The target is a bacterial acyl-CoA hydrolase.

Target sequence: MQQELDSKTMQHHKLVLPEHMNHQGSLFGGYLLMWIDEVAYMTANLHFPGHRFVTIALDNVEFKHRIECGEIICFLALLEKQGNTSLTYRISVTGTREQSDKLLFETRVSFVSVDDKGKKVLLKI

Starting antibody Fv, with heavy (H:) and light (L:) chains each numbered sequentially: VH: QVQLQQSGAEVKKPGESLKISCKGSGYSFTSYFIGWVRQMPGKGLEWMGIINPDDSDTRYSPSFQGQVTISADKSISTAYMQWSSLKASDTAMYYCARPAIIIFHEEGKVRAGAFEIWGQGTMVTVSS VL: DIQMTQSPSTLSASVGDRVTITCRASQSVDDNLAWYQQKPGKAPKLLIYQADFLASGVPSRFSGSESGTEFTLTISSLQPDDFATYYCQQSDDNTFTFGQGTKLEIK

A model of the two together, with the target as the first chain:
């Protein structure tokens, strides 16, 4: 099980662009949160195909490191907890070129598996 | 530290106007909704309305539609509630709160969930 | 409008007791149900979200469950800190409705 999940886990990279900057010249927290959720969602679908996932929790994280325009940052989502109908992923965000392999911040995203009407559905396997 | 800091207690007379504030800190203010809740003395909690500070999209509970104005200034991470003419029945504790974000990915829809973070409350007293 | 009816209105219990508070929705709200604790003079505190998920930092003696339109908050072994008023809240269909509250008092 874990080895199969690891083989379907991918690193995701984002180029930080001028449109992602707030008026103070740093990355908008909203874009970072959106990317974290996207990466976790994609990873969950690769690990557990055939499920409809809804995000129900995004842990709050204090932004510890400034992220500048032109940086390439790397996202990795690892399954931390699996419930009967829920998943929790730990998402790490690391620097590459200028901040190579530095952990910029880490958070958690939780999903629930649902049917077309939004009712919880058991995870297969 | 994620925090919602509300403005101080107010003592007003009927007919006066009032604007109270709720300042968010320690998080991306425009990424979350802000909800408002009234609690009359000795009574339960009543949802009043909700705003998306990013675009100012605002929704009111039917019981409060037309009674108050909810707004936000995202440049200073602050949401507001405003009365144009206070009534004695407006005497209550007013809370702001930040709902969780629920994301329906395949529909491209985001909804407000449970109220995770609460301000300390603003007591408003309206008396002759 | 969705109505949320809590029972009982007041509950007396002793430290160590198992207590149950019930909230019934007038129509389906799916799992969009939360539980809050409020102490006098303080803001409410989230305990349970999405019917049965424990909020961060909340002790494991708290749990939530559902059956149809009926939702239950359970405290498995009551502690002195648990004497407070409890509210349920639905968040379905772009509305937010609180139950009227349950005051949990020391016996």
């Amino acid at each position: 099980m874990q080895q199969e999940l690891d083989s379907k886990t991918m690193q995701h990279h984002k180029l930080v662009l001028p449109e992602h900057m707030n008026h103070q010249g740093s990355l908008f927290g909203g874009y970072l949160l959106m990317w974290i959720d996207e990466v976790a969602y994609m990873t969950a679908n690769l690990h557990f195909p055939g499920h409809r996932f809804v995000t129900i929790a995004l842990d709050n994280v204090e932004f510890k490191h400034r992220i500048e325009c032109g940086e390439i940052i790397c996202f990795l989502a690892l399954l931390e907890k699996q419930g009967n109908t829920s998943l929790t992923y730990r998402i790490s965000v690391t620097g590459t070129r200028e901040q190579s392999d530095k952990l910029l911040f880490e958070t958690r995203v939780s999903f629930v598996s649902v049917d077309d009407k939004g009712k919880k559905v058991l995870l297969k396997i | 530290q994620v925090q919602l800091q509300q403005s101080g207690a107010e003592v007003k007379k009927p007919g006066e106007s009032l604007k109270i504030s709720c300042k968010g800190s320690g998080y991306s203010f425009t990424s979350y909704f802000i909800g408002w809740v009234r609690q009359m003395p000795g009574k339960g909690l009543e949802w009043m309305g909700i705003i998306n500070p990013d675009d100012s999209d605002t929704r009111y509970s039917p019981s409060f539609q037309g009674q108050v104005t909810i707004s936000a200034d995202k440049s200073i991470s602050t949401a507001y509630m405003q009365w144009s003419s206070l009534k004695a029945s407006d005497t209550a504790m007013y809370y702001c709160a930040r709902p969780a974000i629920i994301i329906f990915h395949e529909e491209g829809k985001v909804r407000a969930g449970a109220f995770e973070i609460w301000g300390q409350g603003t007591m408003v007293t309206v008396s002759s | 409008d969705i109505q949320m009816t809590q029972s009982p209105s007041t509950l007396s219990a002793s430290v160590g007791d198992r207590v149950t508070i019930t909230c019934r929705a007038s129509q389906s709200v799916d799992d969009n149900l939360a539980w809050y604790q409020q102490k006098p003079g303080k803001a409410p505190k989230l305990l349970i979200y999405q019917a049965d998920f424990l909020a961060s930092g909340v002790p494991s003696r708290f749990s939530g469950s559902e059956s149809g339109t009926e939702f239950t908050l359970t405290i498995s072994s009551l502690q002195p800190d648990d004497f407070a008023t409890y509210y349920c809240q639905q968040s379905d269909d772009n509305t937010f409705t609180f139950g009227q509250g349950t005051k949990l008092e020391i016996k």

All structures and effects on binding were computed predictions, not measurements.

## Variant 1

The starting design served as the template for H:S31V, L:D30N and L:D31S. H:Ser31 had brushed Gly29, Gly30 and Leu33 (target residues carry no prefix), L:Asp30 had grazed Lys117 and Lys119, and L:Asp31 had rested against Lys120. The variant was predicted to bind about as tightly as the template, which was kept.

H:Val31 settled against Leu33, L:Ser31 stayed on Lys120 and L:Asn30 remained peripheral, while L:Glu66 gained a salt bridge to Lys120. The added contacts brought no evident net benefit.

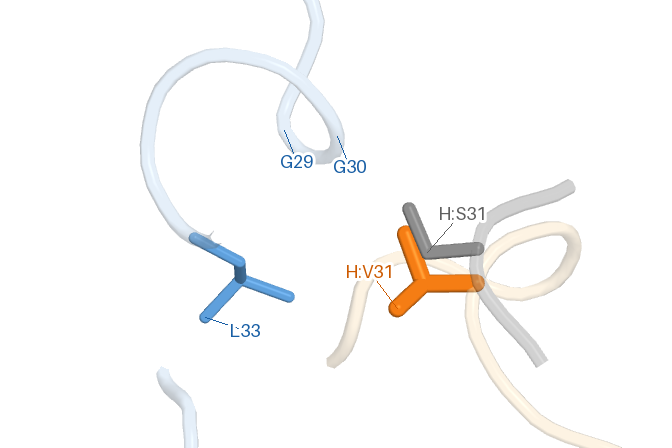
H:S31V beside Gly29, Gly30 and Leu33, with the old side chain gray, the new one orange and target residues blue. The close-ups each come from a single predicted structure, whose polar contacts are dashed; the discussion ignores those that don't recur across predictions.

## Variant 2

Next came H:S28R, H:F104L and L:D52S. H:Ser28 had touched Gly29 and hydrogen-bonded to the Gly30 backbone, H:Phe104 had covered Val54, and L:Asp52 had formed a salt bridge with Lys120. The predicted effect on binding was strongly unfavorable.

H:Arg28 kept Gly29 but lost the hydrogen bond, H:Leu104 still met Val54, and L:Ser52 hydrogen-bonded to Lys120. Bulk beside the glycines and the lost charge pair may both have contributed.

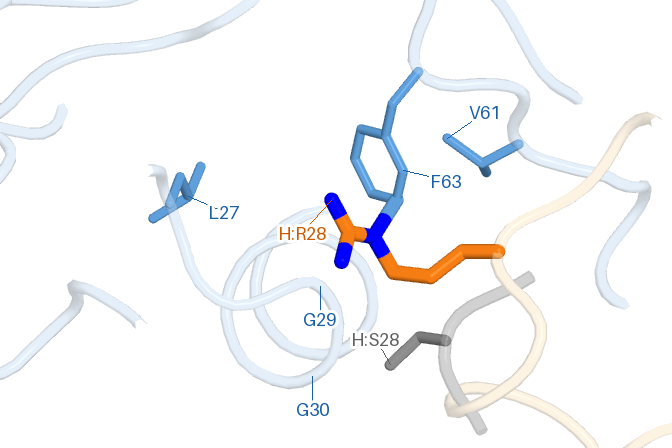
H:S28R with Gly29, Gly30 and Phe63.

## Variant 3

H:R98F replaced an arginine hydrogen-bonded to Asn60, and L:Y49E a framework tyrosine lying against Ile56 and Ala57. The call for this pair was that predicted binding went down.

H:Phe98 found no stable partner and L:Glu49 only skimmed the tyrosine's site, though L:Phe53 picked up Ser110. Losing the Asn60 bond and placing a carboxylate beside nonpolar side chains were both plausible costs.

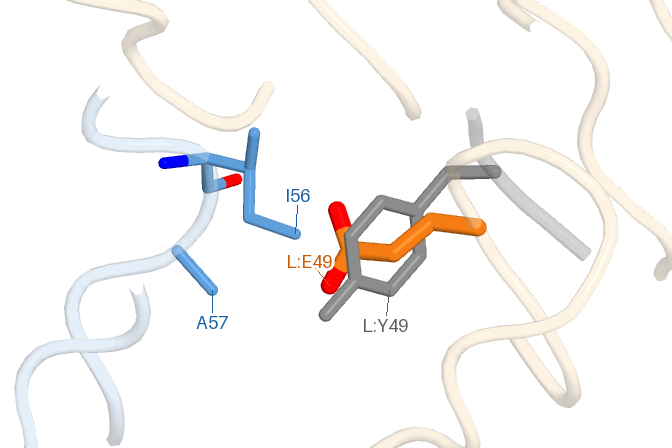
L:Y49E beside Ile56 and Ala57.

## Variant 4

H:S28R, at the serine on Gly29 and Gly30, was combined with H:I101Q and L:D30E. H:Ile101 had lightly touched Thr55 and Ile56, as L:Asp30 had Lys117 and Lys119. The result was modelled as a much looser binder than the template.

H:Arg28 lay against Gly30 without the hydrogen bond. H:Gln101 bonded backbone to backbone with Ala57, and L:Glu66 paired with Lys119, but H:Ile103 left Asp37, and L:Gln50 and L:Phe53 left Ile56. The new polar contacts apparently could not offset these losses.

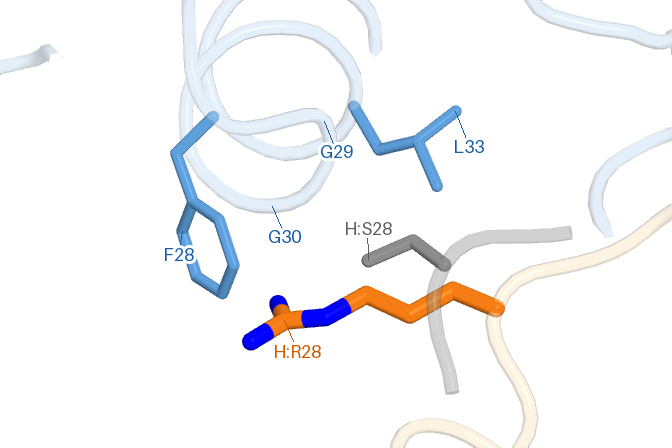
H:S28R among Phe28, Gly29, Gly30 and Leu33.

## Variant 5

H:E107D and L:D52H altered the salt-bridge partners of Arg52 and Lys120, respectively, while L:Y49A removed the ring over Ile56 and Ala57. Their computed effect was very unfavorable for binding.

The antibody could not be placed reliably, so no new contacts could be read. Disturbing two charge pairs and a packing surface together may have left too little to hold it.

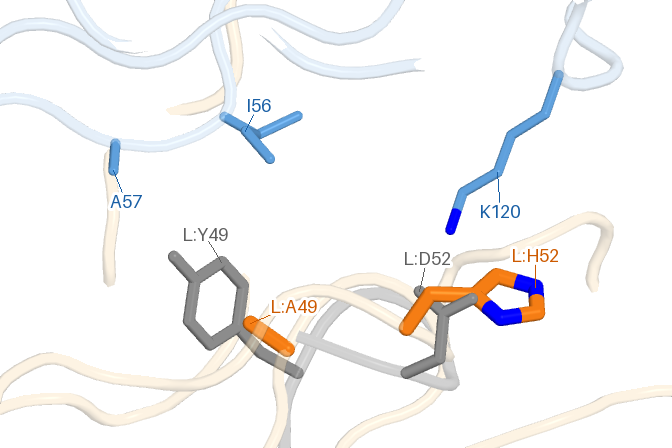
L:D52H and L:Y49A with Ile56, Ala57 and Lys120.

## Variant 6

This variant joined H:S31V, at the serine near Leu33, to H:E106D and L:D52Y. H:Glu106 had both leaned on Arg52 and paired with its charge, and L:Asp52 had paired with Lys120. Predicted binding fell.

H:Asp106 kept only the salt bridge, and L:Tyr52 met Lys120 without a complementary charge. H:Val31 and H:Ile101 packed against Leu33, H:Ser28 exchanged the glycines for the Val61 backbone, and L:Asp31 left Lys120. A weaker hold on the two basic residues could explain the decline.

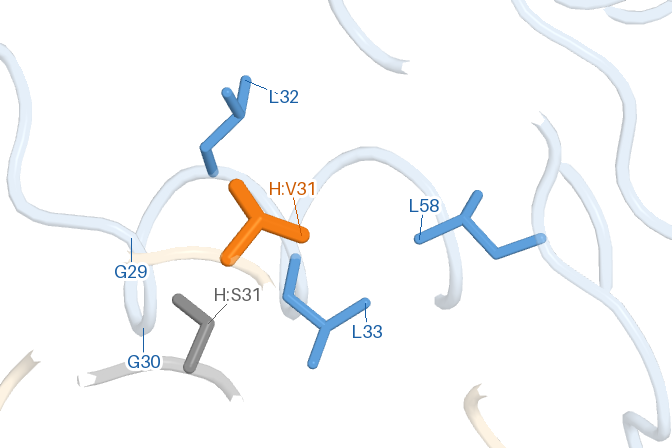
H:S31V with Gly29, Leu33 and Leu58.

## Variant 7

H:I101Q changed the isoleucine at the edge of Thr55 and Ile56, and L:D31T the aspartate against Lys120. Together they gave a looser predicted binder than the template.

H:Gln101 made only glancing contacts and L:Thr31 stayed on Lys120. As in the earlier H:I101Q variant, H:Ile103 lost Asp37, suggesting that H:Ile101 helped shape CDR-H3 despite touching little itself.

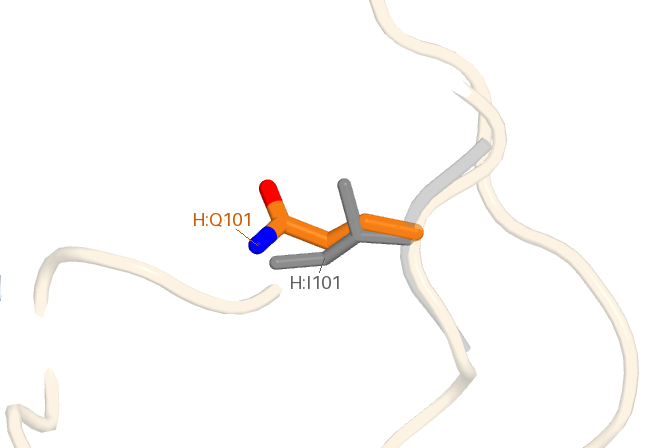
Close-up of H:I101Q, with no target residue near enough to draw.

## Variant 8

H:S28R, at the glycine contact, now accompanied H:H105W and L:F53I. H:His105 had hydrogen-bonded to Asp37 and Thr55 while resting on Tyr41, and L:Phe53 had sat among Ile56, Ser86 and Lys120. The effect on modelled binding was severely unfavorable.

No dependable arrangement emerged. Tryptophan was probably too large to reproduce the histidine's link between helix and strand, although either companion edit could have shared the blame.

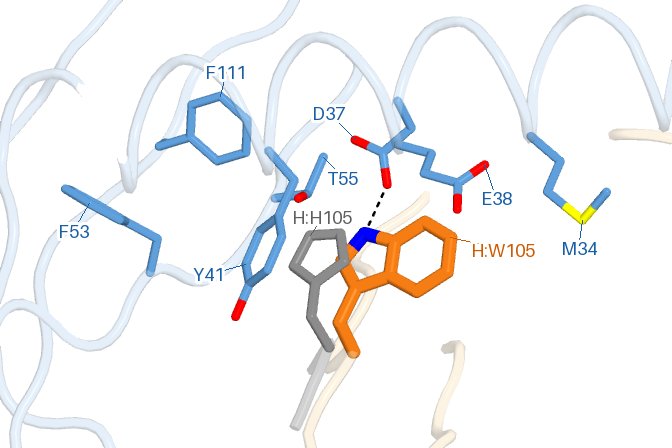
H:H105W with Asp37, Tyr41 and Thr55.

## Variant 9

H:R98Y and L:D52H replaced the hydrogen-bond partner of Asn60 and the salt-bridge partner of Lys120. Here the call was a drop in predicted binding.

H:Tyr98 made no lasting contact and L:His52 only grazed Thr85. The antibody shifted, taking H:Ser28 off the glycines and breaking the backbone hydrogen bond between L:Gln50 and Lys120, although L:Glu66 paired with that lysine. One or both original residues seemed to help set the orientation.

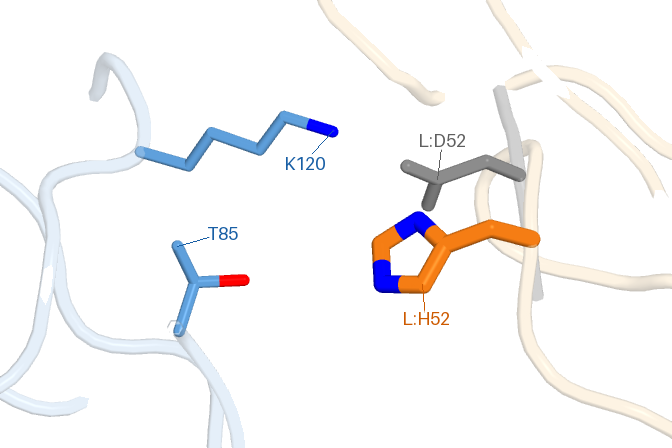
L:D52H with Thr85 and Lys120.

## Variant 10

The edits were H:I102F, L:D52L and L:F53L. H:Ile102 had skimmed Val54 and Thr55, while both CDR-L2 residues had engaged Lys120, with L:Phe53 also on Ile56 and Ser86. This antibody was expected to bind far more loosely than the template.

H:Phe102 pressed against Val54 and Ile56, but L:Leu52 had no steady partner, L:Leu53 scarcely reached Ile56 and Lys120, and L:Gln50 lost Ile56. The loosening of CDR-L2 likely outweighed the added heavy-chain packing.

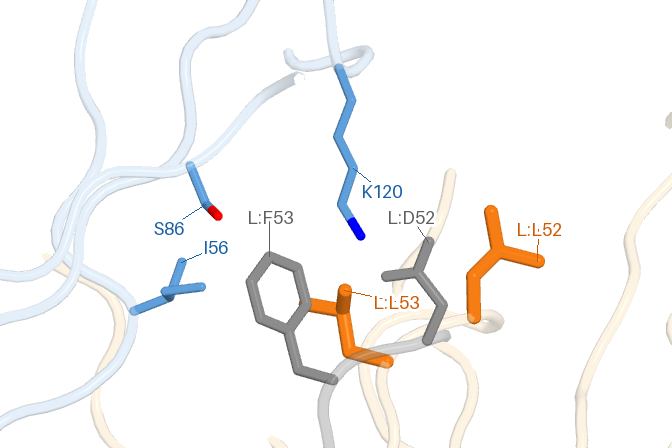
L:F53L and L:D52L with Ile56, Ser86 and Lys120.

## Variant 11

H:I103V shortened a residue that packed against Asp37 and Thr55 and bonded backbone to backbone with the latter. L:Y49N replaced the tyrosine on Ile56 and Ala57. The predicted effect on binding was roughly neutral, and the template stayed.

H:Val103 lost Asp37 but preserved both interactions with Thr55, L:Asn49 hydrogen-bonded to the Ile56 backbone, and L:Phe53 gained Ser110. These additions may have compensated for the smaller side chains.

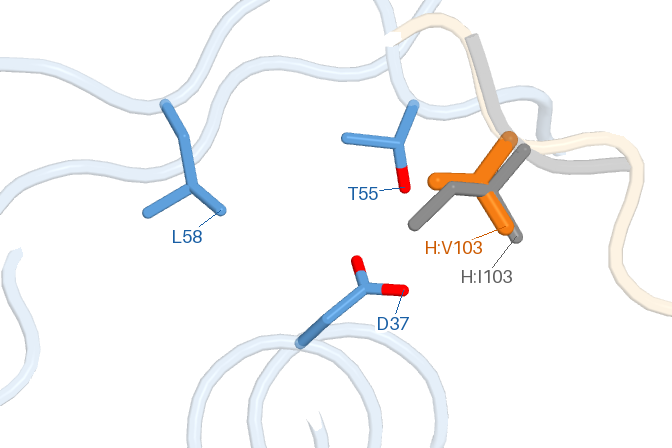
H:I103V with Asp37, Thr55 and Leu58.

## Variant 12

H:H105F changed the histidine among Asp37, Tyr41 and Thr55, and L:D30Y the aspartate just touching Lys117 and Lys119. Computed binding went sharply down.

The complex was too uncertain to assign contacts. Phenylalanine offered a ring without side-chain hydrogen bonding, which suggested that aromatic packing alone was insufficient here, though the effect of L:D30Y could not be separated.

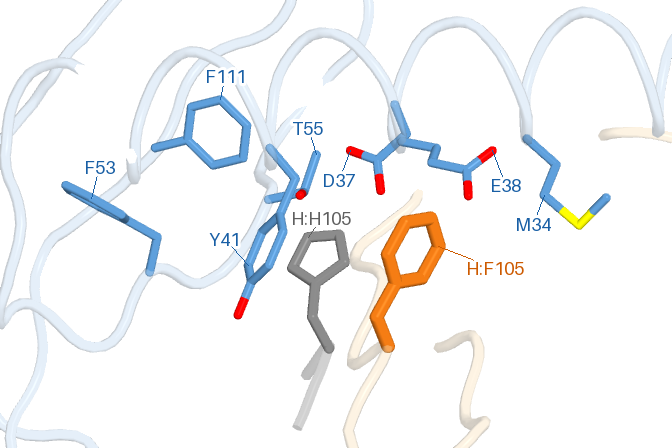
H:H105F with Asp37, Tyr41 and Thr55.

## Variant 13

H:I103T put a hydroxyl where isoleucine had met Asp37 and Thr55, and L:F53L removed the ring among Ile56, Ser86 and Lys120. The pair produced a much weaker predicted binder than the template.

H:Thr103 retained only the backbone bond to Thr55, and L:Leu53 only Ser86. H:Ser28 left the glycines, while CDR-H3 gained contacts with Tyr41, Ala57 and Leu58. Reduced nonpolar packing along Thr55 and Ile56 was a likely cost.

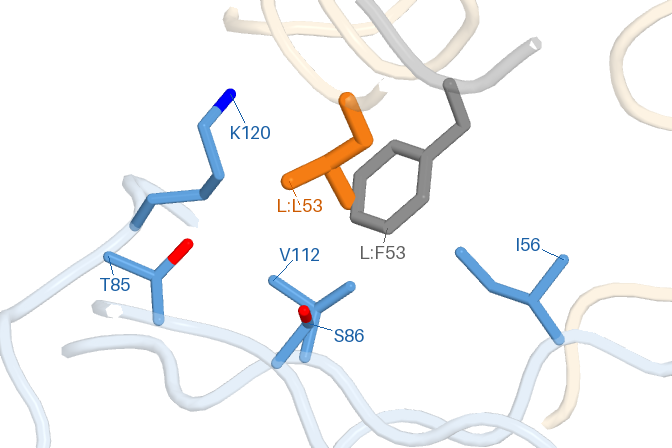
L:F53L with Ile56, Ser86, Val112 and Lys120.

## Variant 14

H:Y32M, H:I103F and H:H105K came together. H:Tyr32 had rested on Leu33, H:Ile103 on Asp37 and Thr55, and H:His105 had bridged those same two residues beside Tyr41. The modelled effect on binding was heavily unfavorable.

No trustworthy placement was found. Phenylalanine may have crowded the strand, and a flexible lysine, though opposite in charge to Asp37, may have lacked the histidine's geometry.

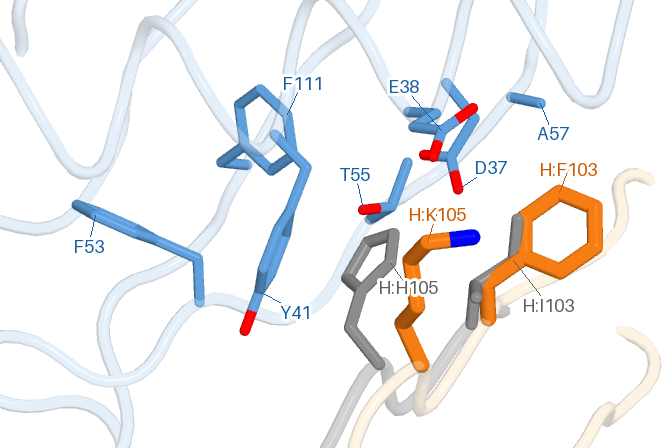
H:H105K and H:I103F with Asp37, Tyr41 and Thr55.

## Variant 15

H:S28A removed the hydroxyl from the serine at Gly29 and Gly30, and L:D30T neutralized the aspartate near Lys117 and Lys119. The call was that predicted binding went up, and this variant became the template.

H:Ala28 nestled against Gly29 and Phe63, so the Gly30 hydrogen bond appeared dispensable, and any trouble from arginine more likely reflected size or charge. L:Thr30 touched little, but neighboring L:Asp31 gained packing and a salt bridge with Lys119, plus a hydrogen bond to the Lys120 backbone. Either edit could have driven the gain.

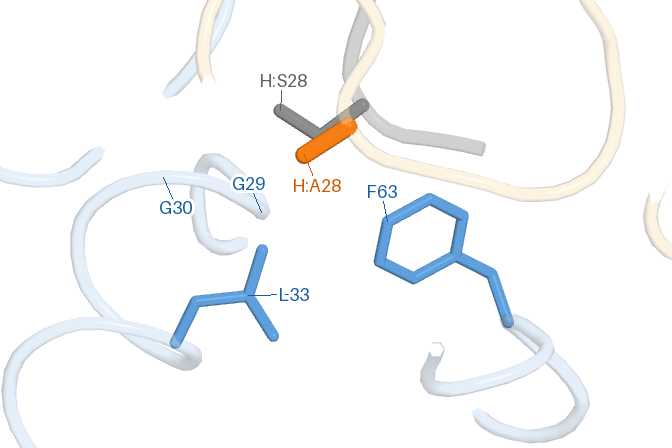
H:S28A with Gly29, Gly30 and Phe63.

## Variant 16

The new template received H:S31V, H:F104Y and H:E106Q. H:Ser31 had brushed Gly30 and Leu33, H:Phe104 had covered Val54, and H:Glu106 had formed a salt bridge with Arg52. The result was predicted to bind more tightly than the template and replaced it.

H:Val31 packed against Leu33, H:Tyr104 kept Val54, and H:Gln106 lay along Arg52 and hydrogen-bonded to it. H:Ile102 gained Ile56 as L:Tyr49 left it, L:Thr30 reached Gly118, and H:Glu107 lost its bridge to Arg52. Better packing may have outweighed the lost charge pairs, but no edit was isolated, and H:S31V had earlier appeared in variants that did not improve.

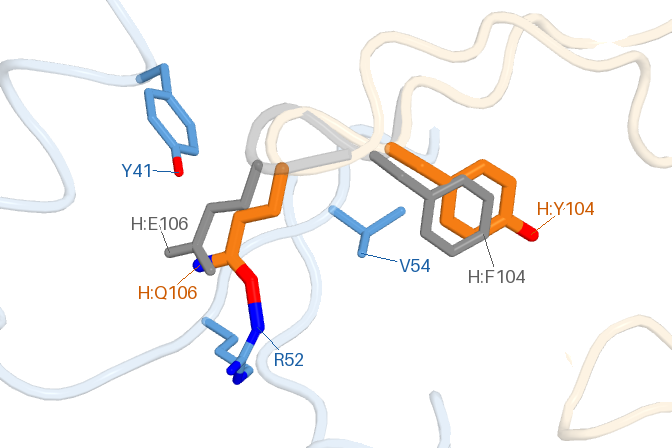
H:E106Q and H:F104Y with Tyr41, Arg52 and Val54.

## What the predictions favor

The best design, whose modelled interface was moderately confident, carried H:S28A, H:S31V, H:F104Y, H:E106Q and L:D30T.

Its sequence: VH: QVQLQQSGAEVKKPGESLKISCKGSGYAFTVYFIGWVRQMPGKGLEWMGIINPDDSDTRYSPSFQGQVTISADKSISTAYMQWSSLKASDTAMYYCARPAIIIYHQEGKVRAGAFEIWGQGTMVTVSS VL: DIQMTQSPSTLSASVGDRVTITCRASQSVTDNLAWYQQKPGKAPKLLIYQADFLASGVPSRFSGSESGTEFTLTISSLQPDDFATYYCQQSDDNTFTFGQGTKLEIK

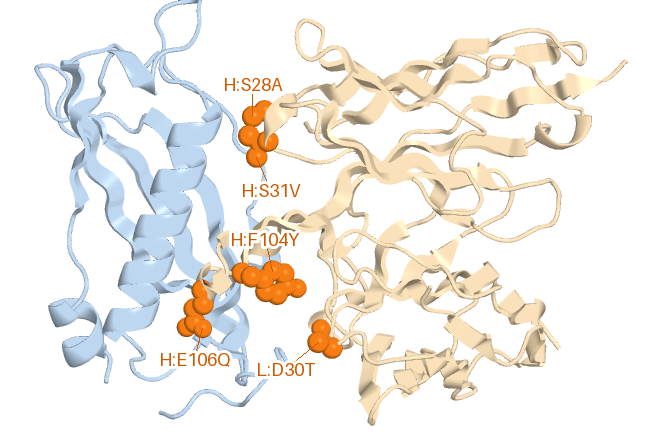
The whole final complex, with the target pale blue, the binder pale orange and side chains changed from the start as orange spheres.

Because edits always came in groups, preferences at single positions remain inferences. The predictions favor CDR-H3 lying along the Arg52 to Ile56 strand. That means isoleucine or valine at H:103 with its backbone bonded to Thr55, an aromatic ring at H:104 over Val54, and H:His105 linking Asp37 and Thr55 beside Tyr41. Neutral glutamine at H:106 can serve Arg52. Nearby, they favor H:Arg98 for Asn60 and a small residue at H:28, and accept valine at H:31 against Leu33.

On the light chain, they favor L:Phe53 against Ile56 and Ser86, with L:Asp31 and L:Asp52 pairing with Lys119 and Lys120, and a modest polar residue such as threonine at L:30.

They argue against replacing H:His105, H:Arg98, L:Asp52 or L:Phe53, and against arginine at H:28, glutamine at H:101, threonine or phenylalanine at H:103, and glutamate or alanine at L:49. Every variant containing one of those changes had weaker predicted binding, even when it gained contacts elsewhere.